The starting design was a 122-residue nanobody (VHH) modelled against a DUF3293 domain-containing protein from an Opitutae bacterium. All structures and outcomes were computed rather than measured, so every effect on binding should be read as a prediction.

Target sequence, possibly a single domain of the protein: MNPAYSETQFIRSFDTTAIPKHAFILTAYNPMDQKLPEKENQKRNKILEDLIKQAGALCLPIIGASKDLIHQEPSFLTDLNKAQAIELAEKFNQRAIFEIKEDSLAIICTDEKNSAIVLGSFQDRWITT

Starting nanobody sequence: QVQLAESGGGLVQAGGSLRLSCAASGRTSSLVAMGWFRQAPGKERDFVAGIYLENGKKYYADSVKGRFTITRDNYKNTLYLQMDSLKPEDTAVYYCKGVLYVRYEYFLVDVWGQGTLVTVSS

Structure prediction before any mutation:
Amino acid sequence: MNPAYSETQFIRSFDTTAIPKHAFILTAYNPMDQKLPEKENQKRNKILEDLIKQAGALCLPIIGASKDLIHQEPSFLTDLNKAQAIELAEKFNQRAIFEIKEDSLAIICTDEKNSAIVLGSFQDRWITT
Amino acid sequence: QVQLAESGGGLVQAGGSLRLSCAASGRTSSLVAMGWFRQAPGKERDFVAGIYLENGKKYYADSVKGRFTITRDNYKNTLYLQMDSLKPEDTAVYYCKGVLYVRYEYFLVDVWGQGTLVTVSS
Repeated sequence: MNPAYSETQFIRSFDTTAIPKHAFILTAYNPMDQKLPEKENQKRNKILEDLIKQAGALCLPIIGASKDLIHQEPSFLTDLNKAQAIELAEKFNQRAIFEIKEDSLAIICTDEKNSAIVLGSFQDRWITT
Repeated sequence: QVQLAESGGGLVQAGGSLRLSCAASGRTSSLVAMGWFRQAPGKERDFVAGIYLENGKKYYADSVKGRFTITRDNYKNTLYLQMDSLKPEDTAVYYCKGVLYVRYEYFLVDVWGQGTLVTVSS
């Protein structure tokens, strides 16, 4: 349970798109929370982006960032179903994903039980560019 | 391209105050966040305080909460750090950081100022 997940801020990189009522945020950056070279992370995210689009799902760029400005991870907001989102996160060795239901934000762990940690309002963590 | 220029460092007695400034110039519309970091001799650069520019949310390291205040003059593109109740352990080179969004490439880039020295004597 990396505490950085619970403090994540989301920097929007899309202008006017309405967010689905049920959505997920996933990334391929830094598998198992192990920092990789930026070029490798970009390649991993390109593959993830292509897989989301091939599934016919919404794929909107969004950046997850720590409050202390040290860490940022380019990510995707998508309307994949929960099972699909978890499957992709596991493919890219991610320990967690974010789930948005209406305005409720939660962390979904990619453990065997897919434990959830509710964080509160998604809008309170949204930063417009 | 964005350039950052810090000013306001100096020597101060413990318990005193200083105000640091960071002037941003260039394509400042690309900035999404700004912050202050510090590096004491022989240590790594540590986060002090930060602000997200669009919503004004501010964050502080635990060691400075209640003593330091980050503010921004949006008109002048200048970031300030008001440092009150200074302690000898606050002695460090203070760096301004800007975080830029690179449009169409969907990633963030850091820019740093040159640093300004703050010395707190006992």

Residues are numbered sequentially along each chain, not by an antibody scheme, and all edits are in the binder. In CDR1, V32 lay against target I11 and A33 against target L69, while framework F37 and F47 met target I70 and D68, respectively. In CDR2, Y52 sat among target Q9, L69 and I127 and hydrogen-bonded to the backbone of target S66. Binder E54 touched target T128, binder K57 bonded to the backbone of target D124, and binder Y59 rested on target K67. In CDR3, K97 hydrogen-bonded to the backbone of target L69, and R103 formed a salt bridge with target D15. Binder Y101, Y106 and L108 together covered target S13, P61, I63 and Q72.

## Mutant 1

V32M/K97V/F107Y was expected to be a weaker binder than the starting design and was set aside. It could not be placed reliably on the target, so its new contacts were unknown. Valine cannot make the side-chain hydrogen bond that binder K97 gave to the target L69 backbone, and a longer methionine may have fitted poorly against target I11. Binder F107 had only grazed target P74.

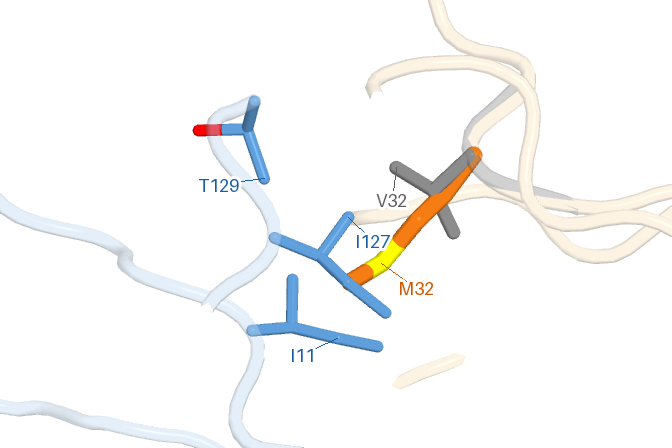
V32M overlaid on the starting pose near target I11, I127 and T129, with the old side chain gray, the new one orange and target residues blue. Throughout, dashed lines are the polar contacts of just the one model drawn; the description keeps to bonds found in a majority of the models.

## Mutant 2

M34Q/Y52W/L108S was predicted to destabilize the complex relative to the starting design, which was retained. No dependable binding mode emerged. Tryptophan may have been too large for the space binder Y52 occupied among target Q9, L69 and I127, and serine offered less surface than leucine to target I63 and Q72. Binder M34 had made little contact with target L69, although a polar replacement could have disturbed the nanobody's own packing.

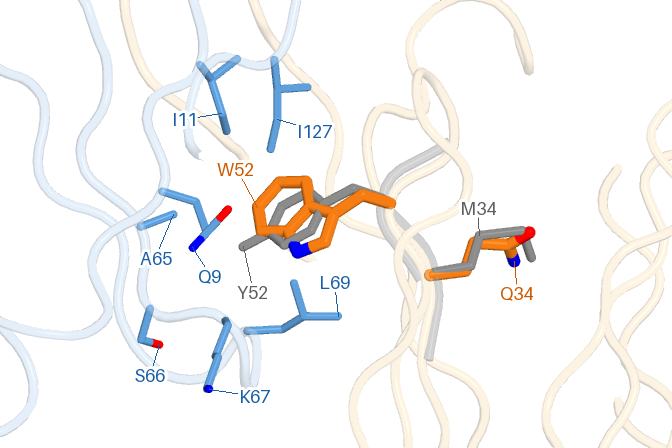
Y52W and M34Q with surrounding target residues, including Q9, S66, L69 and I127.

## Mutant 3

With K97Q/R103K/D110Y, the nanobody was expected to bind more weakly than the starting design, and the edits were dropped. Its position on the target was uncertain. Shortening binder K97 may have cost the bond to the target L69 backbone, and lysine, despite its charge, may not have reproduced arginine's pairing with target D15. D110Y added bulk where there had been only slight contact with target Q72.

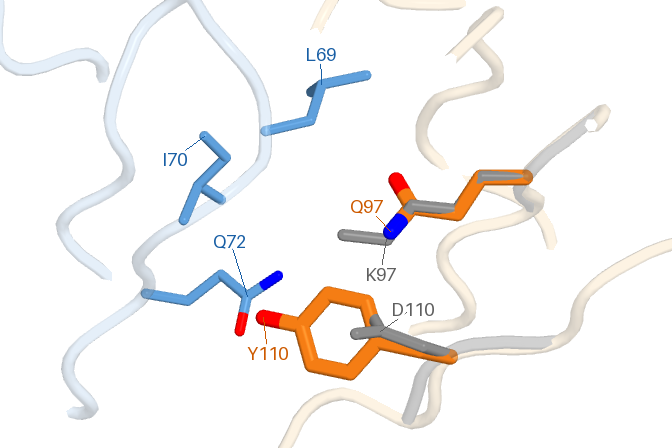
D110Y and K97Q overlaid on the starting pose beside target L69, I70 and Q72.

## Mutant 4

A33F/Y106H was predicted to destabilize the complex, leaving the starting design as the best design so far. Modelling gave no trustworthy arrangement of the two chains. The small binder A33 already reached target L69, so a phenyl ring there may have caused crowding. Histidine would also have presented a smaller, more polar ring to target P61 than binder Y106 had.

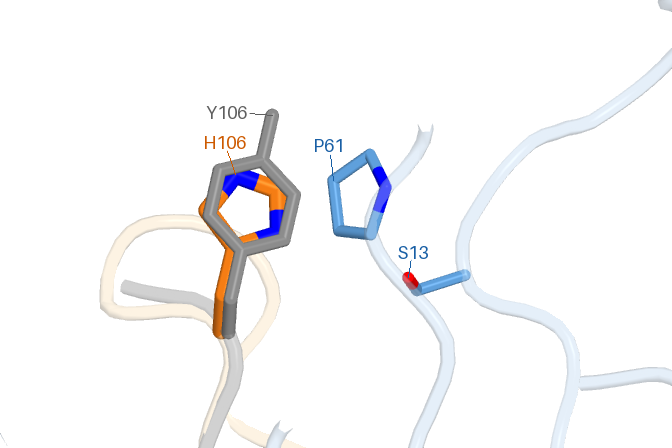
Y106H overlaid on the starting pose near target S13 and P61.

## Mutant 5

V32L/A33L/Y59A gave what was expected to be a weaker binder than the starting design and was not kept. Without a reliable model of this complex, only the earlier contacts offered clues. The leucines enlarged side chains that already touched target I11 and L69, while alanine removed the ring resting on target K67. Crowding, lost contact or both could have been responsible.

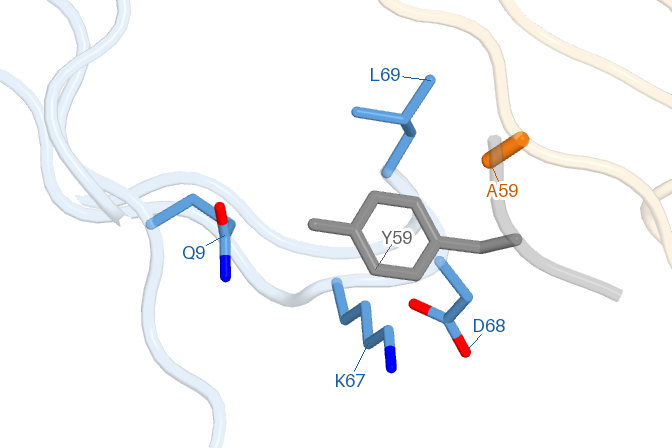
Y59A beside target Q9, K67, D68 and L69.

## Mutant 6

Y59E/L108T was predicted to stabilize the complex greatly compared with the starting design, and it became the best design so far. Binder E59 lay against target K67 as the tyrosine had. A negative charge near that lysine was plausibly favorable, although no salt bridge was seen. Binder L108 had touched target I63 and Q72, whereas the smaller, more polar T108 met target Q72 and P74.

Elsewhere, binder V32 gained contact with target I63, binder F37 with target L69, and binder Y52 with target I11, while Y52 lost its bond to the target S66 backbone. These shifts suggested a broader adjustment in fit that could not be credited to either edit alone.

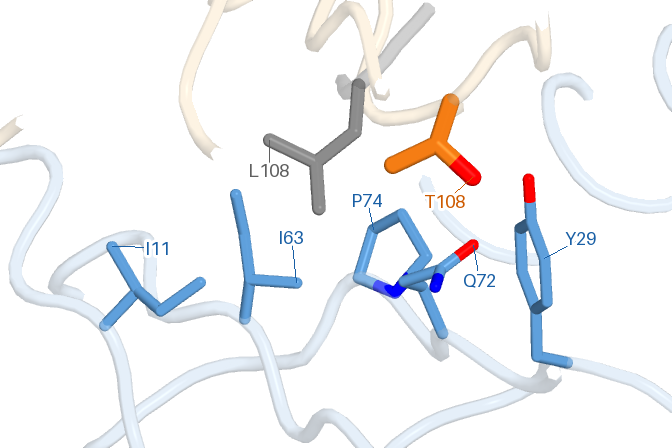
L108T among target I11, Y29, I63, Q72 and P74.

## Mutant 7

E59Y/R103L was expected to be a much weaker binder than mutant 6 and was discarded. Binder R103 had formed a salt bridge with target D15 and a hydrogen bond to the target S13 backbone, whereas leucine merely brushed S13. The restored binder Y59 still touched target K67 and bonded to target Q9, while binder K57 lost its own bond to Q9.

The salt bridge from binder E54 to target R12 also disappeared, as did contact between binder V32 and target I63. Binder Y52 reached target A65 and regained its bond to target S66, but the losses apparently outweighed these gains.

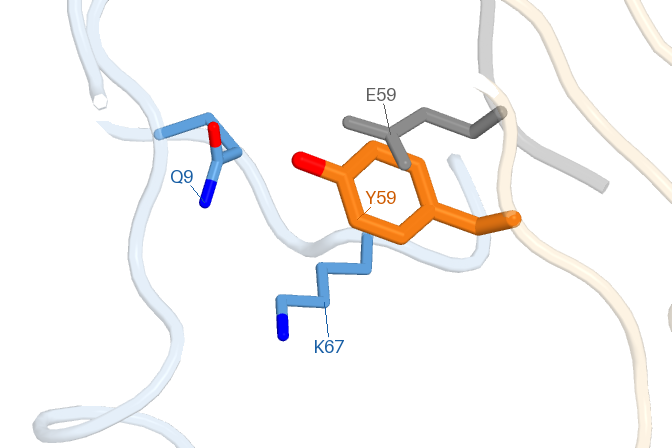
E59Y beside target Q9 and K67.

## Mutant 8

Y52W/V99Q was predicted to destabilize the complex severely, so mutant 6 was retained. The mutant had no well-defined placement on the target. Binder Y52 had been nestled among target Q9, I11, L69 and I127, and binder V99 had rested against target Q72. This second setback involving tryptophan was consistent with limited room at position 52, although the longer, polar glutamine at 99 could also have contributed.

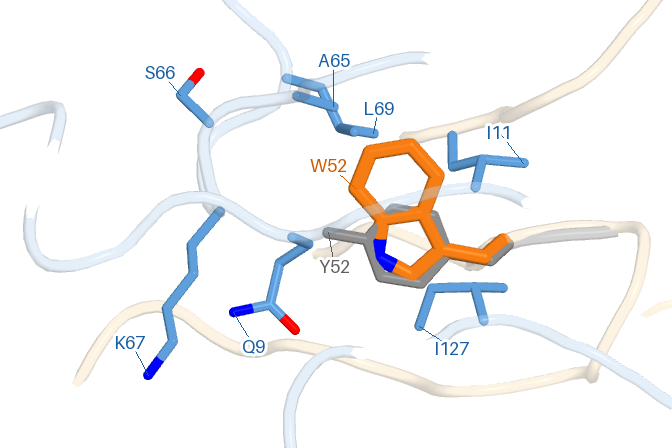
Y52W overlaid on the pose of mutant 6, with target residues including Q9, I11, L69 and I127.

## Mutant 9

For R103Q/E105R/Y106W, much weaker binding was expected than for mutant 6, and the edits were not carried forward. The new contacts could not be established. Glutamine removed the charge that had paired with target D15. Binder E105 had bonded to target Q42 and formed a salt bridge with target K46, which arginine might repel. Binder Y106 had contacted target P61 and F76, with hydrogen bonds to target E49 and, through its backbone, target N45. A larger indole may not have fitted that arrangement.

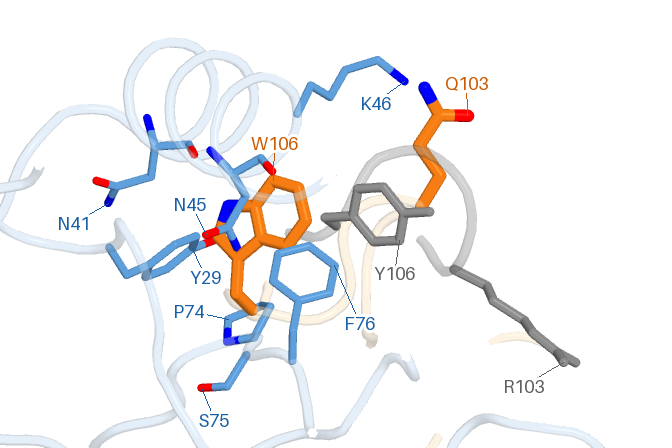
Y106W and R103Q overlaid on the pose of mutant 6, with target residues including N45, K46, P74 and F76.

## Mutant 10

R103D/F107I was predicted to destabilize the complex strongly, and mutant 6 remained the best design so far. No reliable bound structure was obtained. The charge reversal at binder position 103 would have replaced attraction to target D15 with likely repulsion. Isoleucine also changed the shape presented to target Q42, against which binder F107 had lain in mutant 6.

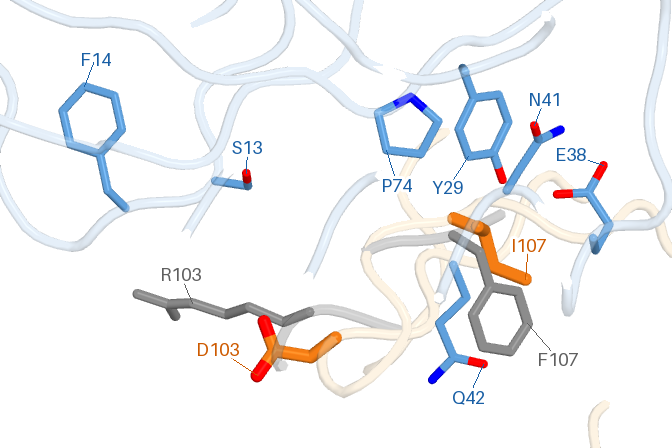
F107I and R103D overlaid on the pose of mutant 6, with target residues including S13, Y29, E38 and Q42.

## Mutant 11

Y52F/D110N was expected to be a stronger binder than mutant 6, and both edits were carried forward. Binder F52 kept the tyrosine's contacts with target Q9, I11, L69 and I127. Because the bond to target S66 was already absent in mutant 6, removing the hydroxyl may have spared the cost of burying an unpaired polar group.

Binder D110 had lightly touched target I70 and Q72, and the neutral N110 grazed only Q72. Binder F37 lost contact with target L69. The contacts alone did not explain the improvement or show which edit produced it.

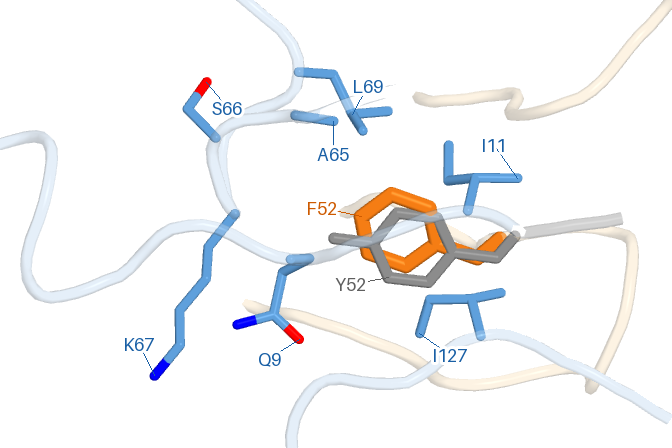
Y52F with neighboring target residues, including Q9, I11, S66, L69 and I127.

## Mutant 12

N55S/E59Y was predicted to destabilize the complex relative to mutant 11 and was set aside. Serine preserved the contact of binder N55 with target I127. As in mutant 7, binder Y59 touched target K67 and bonded to target Q9, while binder K57 lost its Q9 bond and binder V32 left target I63. Here binder K57 also lost contact with target I127. The recurring pattern suggested that tyrosine competed with binder K57 for target Q9, though E59Y was never tested alone.

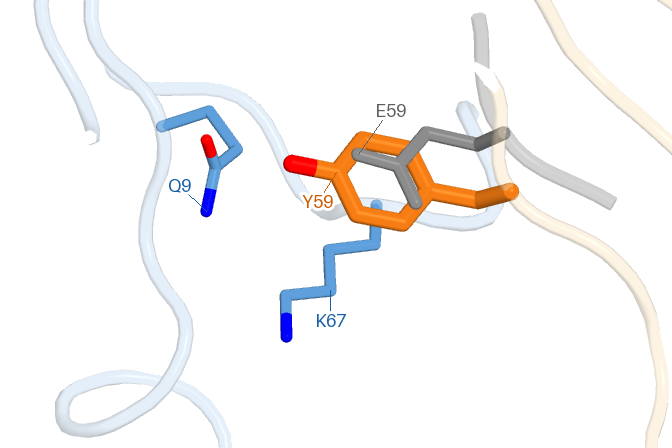
E59Y shown with target Q9 and K67.

## Mutant 13

K97D/V99M/Y101K yielded what was expected to be a far weaker binder than mutant 11, which was retained. Its binding geometry was unresolved. Aspartate could not replace binder K97 as a hydrogen-bond donor to the target L69 backbone. Methionine lengthened the side chain facing target Q72, and lysine put a flexible, charged group where the ring of binder Y101 had covered target S13, I63 and P74. Any of these could have been costly.

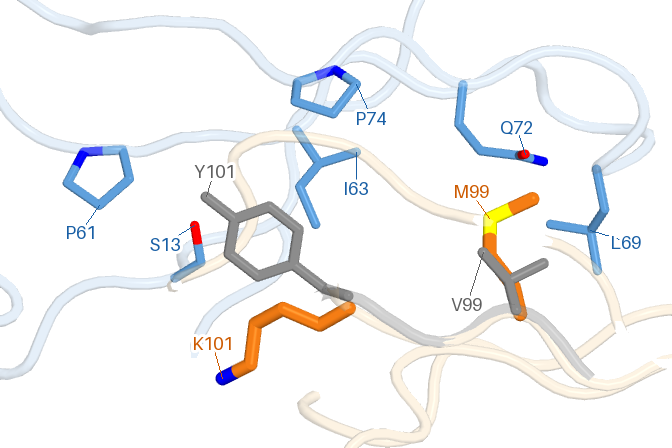
Y101K and V99M overlaid on the pose of mutant 11, with target residues including S13, I63, Q72 and P74.

## Mutant 14

M34L/N55M was predicted to destabilize the complex greatly compared with mutant 11 and was not kept. Binder position 34 remained in marginal contact with target L69. Binder M55 kept the asparagine's contact with target I127 and extended to target W126, while binder F47 reached target L69 and binder F52 reached target A65. However, binder E54 and K57 lost contact with target I127, and binder V32 with target I63. Methionine may have displaced its CDR2 neighbors, or M34L may have altered the nanobody's internal packing.

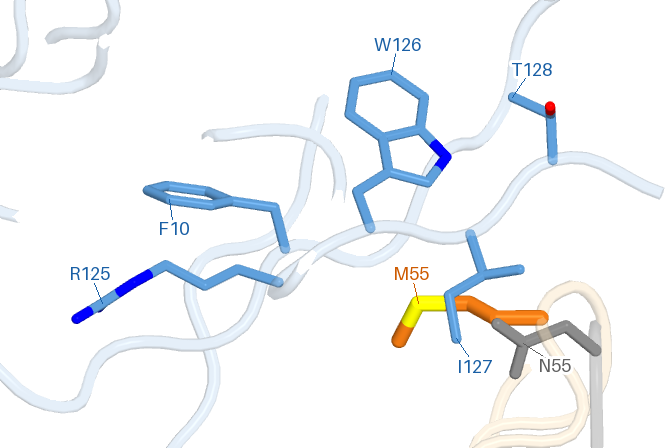
N55M near target F10, R125, W126, I127 and T128.

## Mutant 15

K58T/Y106F/F107T was predicted to stabilize the complex relative to mutant 11, and all three edits were kept. Binder F106 gave up the tyrosine's contact and hydrogen bond with target E49 but lay across target P61, P74, S75 and F76, a largely nonpolar patch suited to a phenyl ring. Binder T107 kept contact with target Q42 and added hydrogen bonds to target Y29 and E38, which a phenylalanine side chain cannot make.

Binder position 58 had no persistent target contact before or after. Binder V32 lost target I63, binder Y101 lost target P74, and the binder E105 side chain lost its bond to target Q42. The new CDR3 contacts probably outweighed these losses, although no edit was isolated.

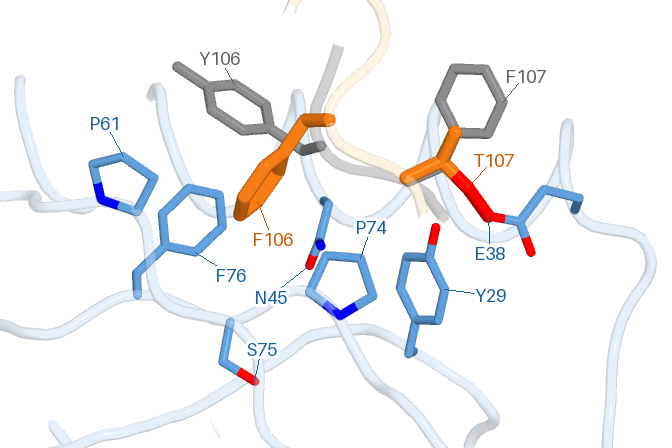
Y106F and F107T with target residues including Y29, E38, P61, P74 and F76.

## Final design

Mutant 15 was the best design overall and was expected to be a much stronger binder than the starting design. It carried Y52F/K58T/Y59E/Y106F/F107T/L108T/D110N, and its interface was predicted with confidence.

Final sequence: QVQLAESGGGLVQAGGSLRLSCAASGRTSSLVAMGWFRQAPGKERDFVAGIFLENGKTEYADSVKGRFTITRDNYKNTLYLQMDSLKPEDTAVYYCKGVLYVRYEFTTVNVWGQGTLVTVSS

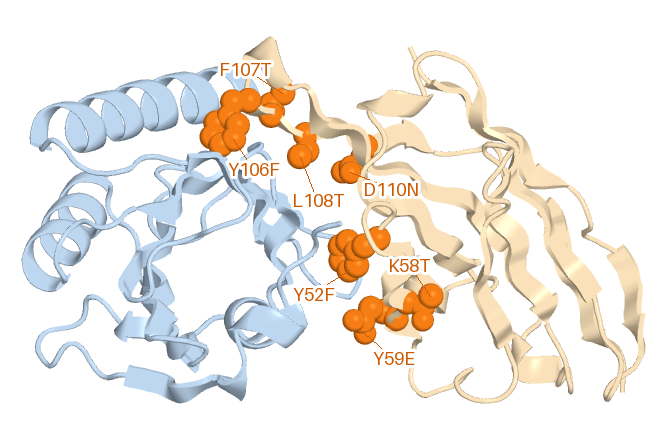
The whole final complex, with the target pale blue, the binder pale orange and side chains that differ from the start shown as orange spheres.

## What the predictions favored

Around the target loop from K67 to I70, the predictions favored a binder with a small A33, aromatic F37 and F47, an acidic E59 beside target K67, and K97 donating a hydrogen bond to the target L69 backbone. Binder F52 bridged target Q9, I11, L69 and I127, with binder V32 also covering I11. Polar support came from binder E54, paired with target R12, and binder K57, bonded to target Q9 and the target D124 backbone.

In CDR3, the favored pattern was a phenyl ring at 106 over target P61, P74 and F76, and a small hydroxyl-bearing residue at 107 for target Y29 and E38. Aromatic Y101 and compact V99 and T108 of the binder covered the surface around target I63 and Q72. Every mutant that replaced binder R103 fared worse, although that residue was not among the final design's main contacts.

The predictions argued against larger residues at binder positions 32, 33 and 99, tryptophan at 52, a return to tyrosine at 59, replacement of N55 or K97, and charge reversals in CDR3. Because every mutant combined edits, these preferences remained inferences about individual positions.